# A helical minibinder against YybR

This site on YybR, a putative bacterial helix-turn-helix transcriptional regulator, mixes aliphatic and aromatic side chains with acidic and basic ones on a largely helical surface. A binder has to cover the nonpolar groups without burying charges or hydrogen-bonding groups that lack a partner. The structures and all effects on binding described here are a prediction model's presumably reasonable guesses, not measurements.

Target sequence: MKFELNSENVLRCLDMIGGKWKPAILAAIHHDANRFGAMRKAIPSITKQMLTQQLRELERDGLIDREIFPEIPPRVEYTLTKYGKTALPVVQAMQDWGEADLAKPDASAKDRDQFMLPL

Starting binder: SSVEIPYSELTPSERSIIRRLLSIVSAIEERIEERGSATPREEAALAKLAEAGYDFLKAVKEKKAQ

Predicted starting complex, target first:
Amino acid sequence: MKFELNSENVLRCLDMIGGKWKPAILAAIHHDANRFGAMRKAIPSITKQMLTQQLRELERDGLIDREIFPEIPPRVEYTLTKYGKTALPVVQAMQDWGEADLAKPDASAKDRDQFMLPL
Amino acid sequence: SSVEIPYSELTPSERSIIRRLLSIVSAIEERIEERGSATPREEAALAKLAEAGYDFLKAVKEKKAQ
């Protein structure tokens, strides 16, 4: 079974730009790493600046909500919207494939990177 | 059973998810082609990715119709 997306050439061009963070961020939020610091721990290779930008885009695009709890200092949490949850099966399928690949004998020192989305 | 959405109509976040999905599917298909056959795990992975991708794109299309 194959997807039938328009403009395969356009998709190929966008592979060069690279944007690997959003599936990982959605996965982190789903697994209760839903505050900025916790996301950075779950995705150690992401910079603070990049995470800030990705969260803004995800919120603008309707996949996540930002919740501010009136504490001192204020606590900020992110949640998946109803729409954002529709991406979870995709993220899960990607993670399931990556976890099985980790079962290879020479995946020793890369365990933390392999809990994130593959490639 | 297909969903057709012009790539230009996807948001940056939707594009990111779809591109990553297609990248993984392509990598699996390349392994199958090189070997000449699919393993049961590869077949299951492709089926799961395709079904999830289809359901997500259907949700994208439904959201845009609102």
């Amino acid at each position: 079974m194959k997807f039938e997306l328009n403009s395969e050439n356009v998709l190929r061009c966008l592979d060069m730009i690279g944007g690997k963070w959003k599936p990982a961020i959605l996965a982190a939020i789903h697994h209760d790493a839903n505050r900025f610091g916790a996301m950075r721990k779950a995705i150690p290779s992401i910079t603070k600046q990049m995470l800030t930008q990705q969260l803004r885009e995800l919120e603008r695009d309707g996949l996540i909500d930002r919740e501010i709890f009136p504490e001192i200092p204020p606590r900020v949490e992110y949640t998946l919207t109803k729409y954002g949850k529709t991406a979870l099966p995709v993220v899960q399928a990607m993670q399931d494939w990556g976890e099985a690949d980790l079962a290879k004998p020479d995946a020793s020192a890369k365990d933390r990177d392999q809990f994130m989305l593959p490639l | 059973s297909s969903v057709e959405i012009p790539y230009s109509e996807l948001t940056p976040s939707e594009r990111s998810i779809i591109r990553r999905l297609l990248s993984i599917v392509s990598a699996i298909e390349e392994r199958i082609e090189e070997r000449g056959s699919a393993t049961p795990r590869e077949e299951a992975a492709l089926a799961k990715l395709a079904e999830a991708g289809y359901d997500f794109l259907k949700a994208v299309k439904e959201k845009k119709a609102q």

The 66-residue binder meets the target with an N-terminal loop and two helices. Each trial applies mutations to the incumbent, the best design so far.

## The polar edge and the helix faces

Trial 1 makes E14W in helix 1 and comes out far behind the starting design in the prediction. The glutamate hydrogen-bonds to target Y83, whereas the variant cannot be placed reliably. Tryptophan cannot accept that bond as a carboxylate does, and its bulk may fit poorly here.

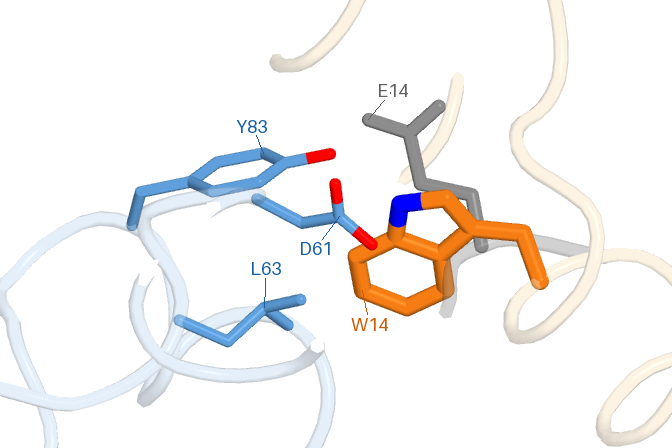
E14W overlaid on the earlier pose, with the old side chain gray, the new one orange and target D61, L63 and Y83 blue. These views use one predicted model apiece and draw its polar contacts as dashes; the text goes by what most predictions agree on, which may be fewer bonds.

Trial 2 pairs E14H with I24V, both in helix 1, and also falls far behind. Besides replacing the partner of target Y83, it shortens an isoleucine resting on target M94 and W97. No dependable binding mode emerges. Trial 1 makes the loss of E14 a suspect, though neither mutation is isolated.

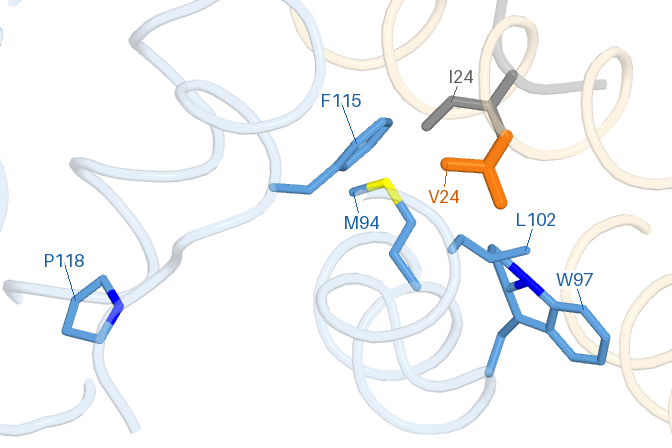
Binder I24V near target M94, W97 and F115.

Trial 3, with R20A in helix 1 and A52Y in helix 2, comes out behind. In the incumbent, R20 lies against target P23 and M94, and A52 against target P89 and V90. The variant's placement is uncertain. A tyrosine may be too large for alanine's space, but trimming the arginine could also contribute.

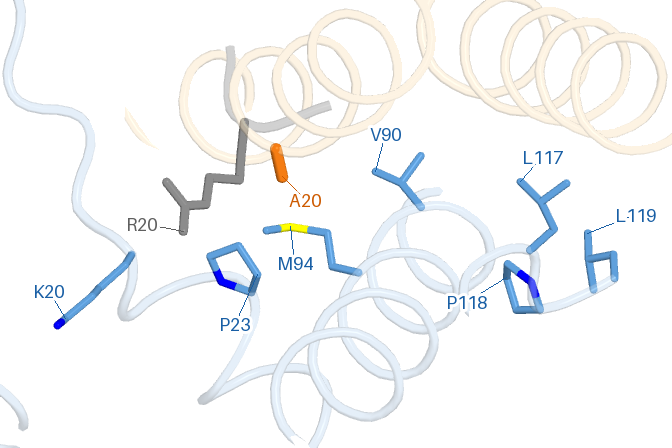
Binder R20A with target K20, P23, V90 and M94.

In trial 4, G53Y in helix 2 leaves the design far behind in the prediction. Glycine only grazes target F3 and V90, and with tyrosine there is no convincing complex. The position probably has too little room for a ring.

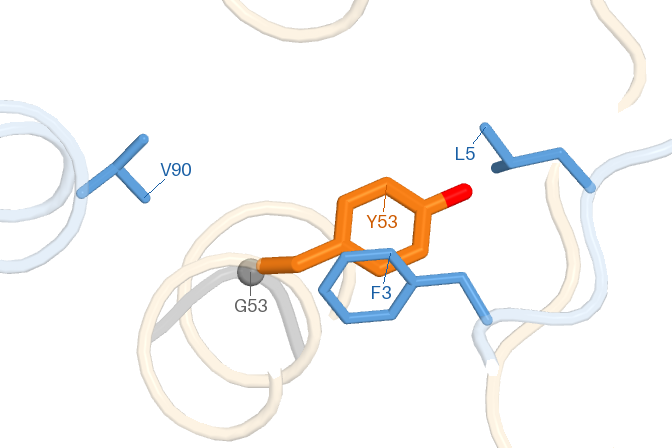
Binder G53Y overlaid on the earlier pose, beside target F3, L5 and V90.

## Helix 1 and the N-terminal loop

Trial 5 makes R19L in helix 1, comes out ahead and becomes the incumbent. Arginine and leucine both lie against target D15. Elsewhere, binder Y7 gains a hydrogen bond to that aspartate and binder S13 reaches target L63, while binder L57 and V60 lose touch with target L5 and Y83, respectively. The arginine forms no salt bridge in the starting model, so leucine may supply similar packing with a less flexible side chain.

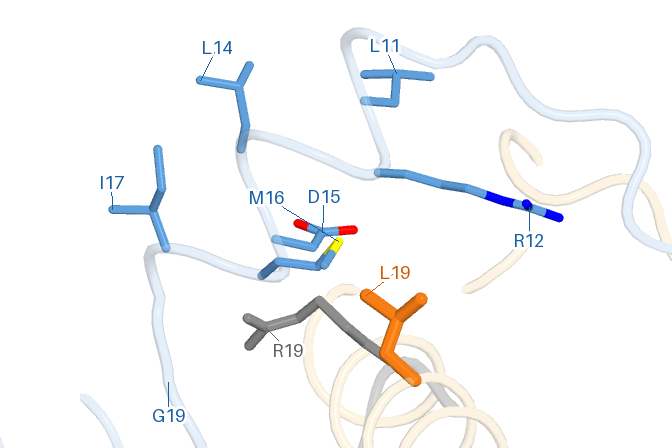
Binder R19L among target R12, L14, D15 and M16.

Trial 6 combines E4H in the loop with Y54E in helix 2 and finishes level with the incumbent. Histidine rests against the target's own E4, removing a close pairing of negative charges. Position 54 gives up its contact with target M1 and only skims target F3. The effects may cancel, or both may be small; neither mutation is kept.

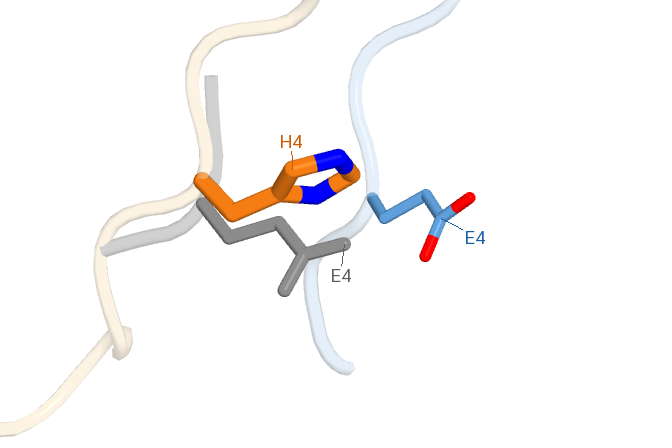
Binder E4H next to target E4.

In trial 7, the helix 1 mutations R20S and I24V put the design ahead in the prediction, and both are carried forward. Serine keeps the arginine's contact with target M94 but not with P23. Position 24, touching target M94 in the incumbent, now meets target W97. Binder E14 also settles against target Y83, and binder I17 against target A87. Smaller side chains may let the helix seat better, though the credit belongs to the pair. Valine's acceptance here points further toward E14H as the problem in trial 2.

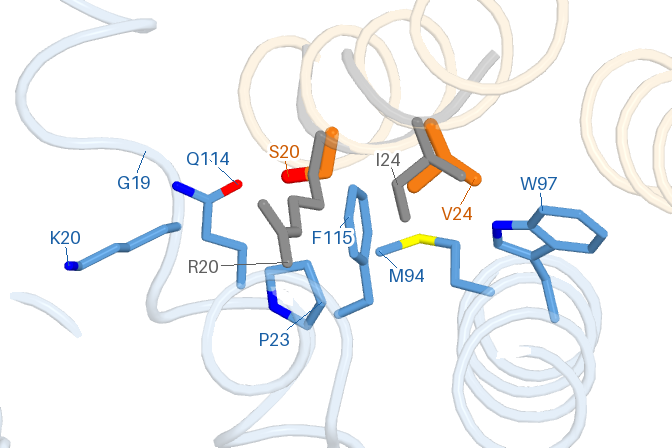
Binder R20S and I24V facing target P23, M94 and W97.

## Contacts around target D61, Y83 and V90

Trial 8 introduces S13Y in helix 1 and K63R in helix 2, and the result is far behind. Binder S13 touches target K22, hydrogen-bonds to target D61 through both side chain and backbone, and bonds to the backbone of target E57. Binder K63 leans on target Y83. The variant has no trustworthy placement. Tyrosine is unlikely to reproduce serine's compact bonding geometry, making it the likelier cause.

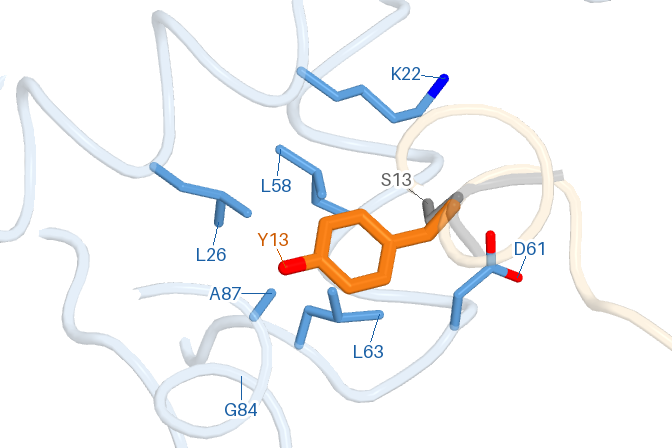
Binder S13Y overlaid on the earlier pose, near target K22, D61 and L63.

With A45L and V60T in helix 2, trial 9 lands far behind in the prediction. Leucine retains alanine's contact with target W97 and adds target D96, while threonine stays against target Y83 and adds a hydrogen bond to it. However, the binder shifts: its E42 trades target W97 for a salt bridge with target K104, and its Y7 and L19 leave target D15. The local gains apparently cost the overall fit.

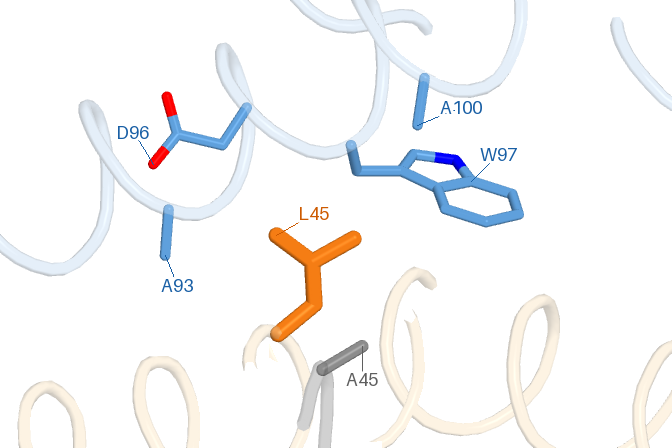
Binder A45L beside target A93, D96, W97 and A100.

Trial 10 tests L21W in helix 1 with F56N in helix 2 and comes out far behind. Binder L21 covers target V90, and F56 covers target T86 and A87; after the mutations, no reliable arrangement is found. Crowding by tryptophan and lost nonpolar surface at position 56 are both plausible causes.

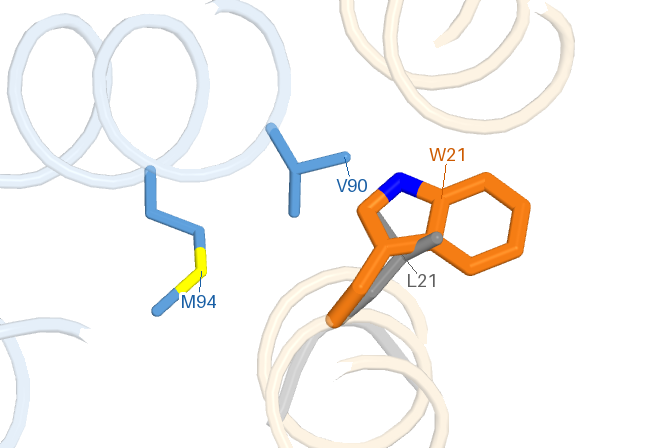
Binder L21W overlaid on the earlier pose, with target V90 and M94.

Trial 11, F56Y alone, comes out about even and is not kept. The ring still covers target T86 and A87 and now reaches V90. The binder shifts, gaining contacts with target L63 and L14 while losing others with target D15 and G19. Either aromatic ring seems to serve on this part of helix 2.

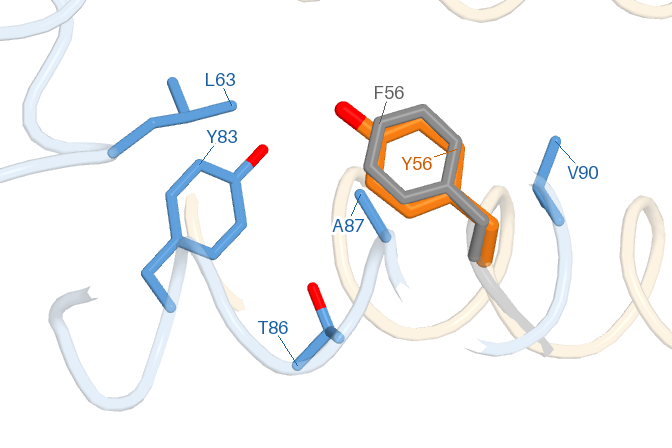
Binder F56Y near target T86, A87 and V90.

## The helices along target M94, W97 and their neighbors

Trial 12 makes V24A in helix 1 and A50G in helix 2, and drops far behind. Valine rests on target W97, but alanine merely brushes target M94. Position 50 has no consistent target contact before or after. The binder shifts, and its Y7 and L19 lose target D15. Reduced packing at 24 could be responsible, as could glycine's tendency to destabilize a helix.

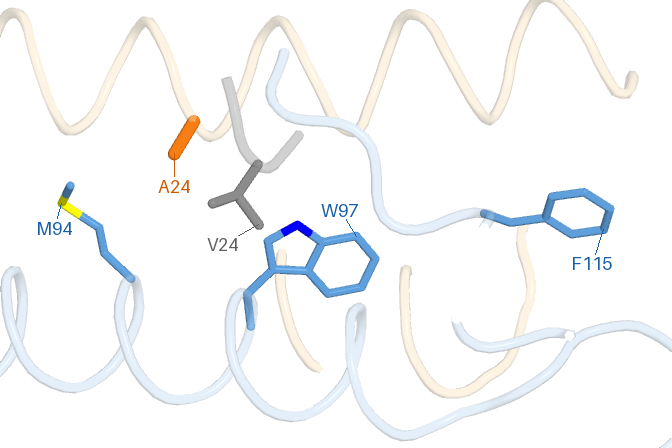
Binder V24A with target M94, W97 and F115.

In trial 13, L19R and L21A in helix 1 leave the prediction about level, so the incumbent stays. Leucine 19 lies along target R12, D15 and M16, whereas the restored arginine now forms a salt bridge with target D15. Alanine 21 hardly reaches target V90, which the leucine covered, and binder E14 loses its packing against target Y83. The salt bridge may offset these losses, so position 19 need not always be hydrophobic.

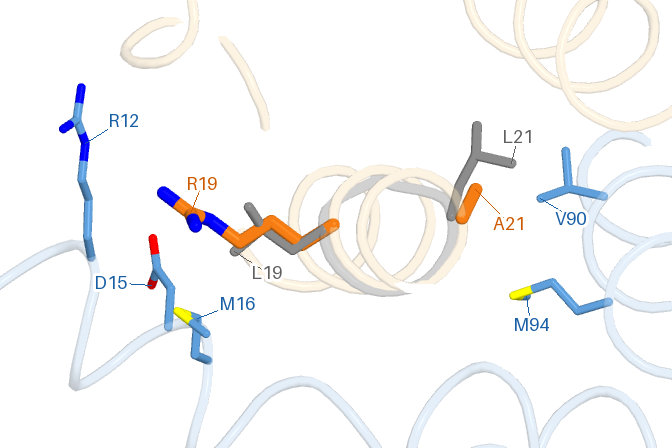
Binder L19R and L21A with target R12, D15, M16, V90 and M94.

Trial 14 joins E14S in helix 1 to F56I in helix 2 and ends far behind. The glutamate's hydrogen bond to target Y83 and the ring's packing on target T86 and A87 give way to an uncertain complex. Serine may be too short to reach, and branched isoleucine may substitute poorly for a flat ring.

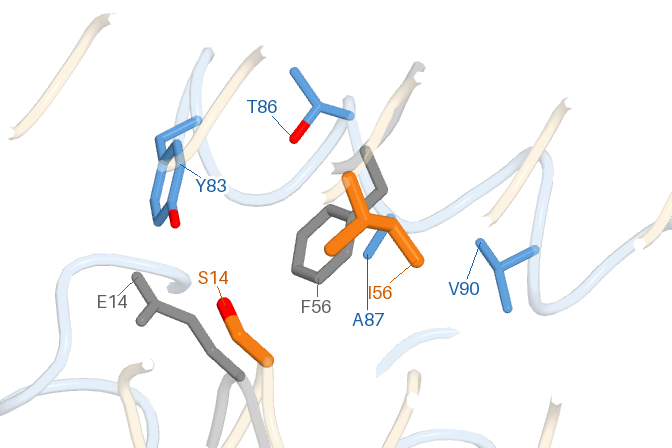
Binder F56I and E14S overlaid on the earlier pose, near target Y83, T86, A87 and V90.

Trial 15 makes I28M and E29Y in helix 1 and comes out ahead in the prediction, giving a new incumbent. Methionine keeps isoleucine's contact with target W97 and adds target F115, while position 29 has no persistent contact in either form. Binder L19 gains target L14 and I17, and binder A27 gains target Q114. Hydrogen bonds to target D15 and the E57 backbone are lost, as is binder E14's packing on target Y83. Flexible methionine plausibly suits the aromatic pair, but an indirect contribution from E29Y cannot be excluded.

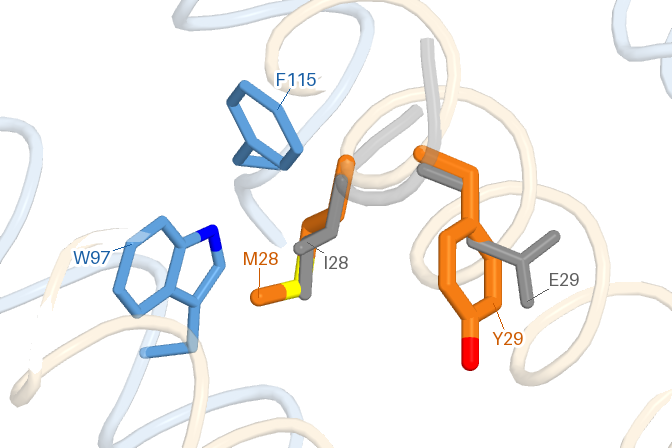
Binder I28M and E29Y with target W97 and F115.

Trial 16, V24S with M28G in helix 1, comes out far behind. Valine's packing on target M94 and F115 is replaced by a backbone hydrogen bond to target W97. Glycine scarcely reaches that tryptophan and loses target F115. Helix 2 contacts also rearrange, bringing binder E42 near the like-charged target D101. Lost nonpolar coverage and a less stable helix are both reasonable explanations.

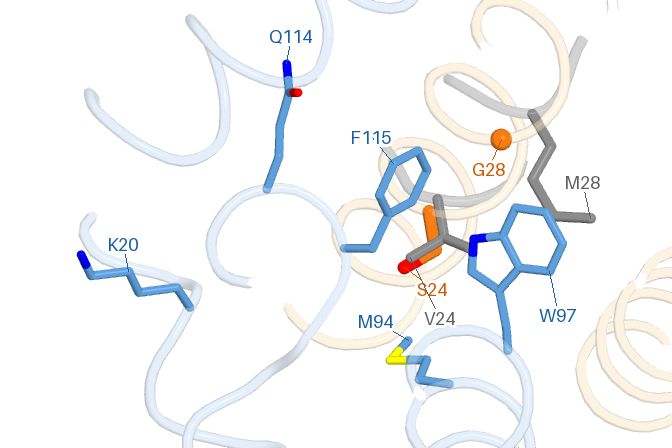
Binder V24S and M28G near target M94, W97 and F115.

## The whole interface

The best design is that of trial 15. It carries R19L, R20S, I24V, I28M and E29Y, comes out far ahead of the start in the prediction, and has a confidently modelled interface.

Final binder: SSVEIPYSELTPSERSIILSLLSVVSAMYERIEERGSATPREEAALAKLAEAGYDFLKAVKEKKAQ

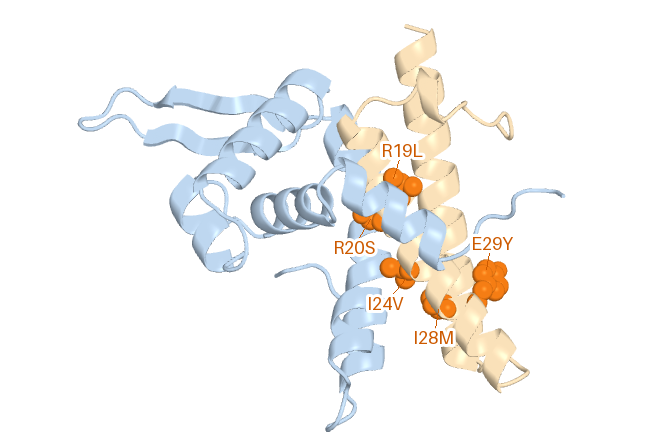
The final complex, with the target pale blue, the binder pale orange and side chains that differ from the start as orange spheres.

At the polar edge, the predictions favor keeping binder S13 against target D61 and binder E14 against target Y83. Every variant replacing either falls far behind, although only E14W is tested alone.

Along helix 1, they favor leucine at 19, which ends up against target C13, L14 and I17, though arginine is tolerated alongside L21A. They also favor a small serine at 20 together with valine at 24 over target M94, and methionine at 28, introduced with E29Y, against target W97 and F115. On helix 2, the preferred designs keep an aromatic ring at 56 over target T86 and A87, and small residues at 45, 52 and 53. Binder L49 on target A93 and M94, and salt bridges from binder R31 and K48 to target D101 and D96, also support the modelled interface but are untested.

The predictions argue against large rings at binder positions 13, 14, 21, 52 and 53, and against stripping nonpolar bulk from 24 and 28 down to alanine, serine or glycine. Apart from E14W and G53Y, these cautions rest on paired mutations and remain inferences.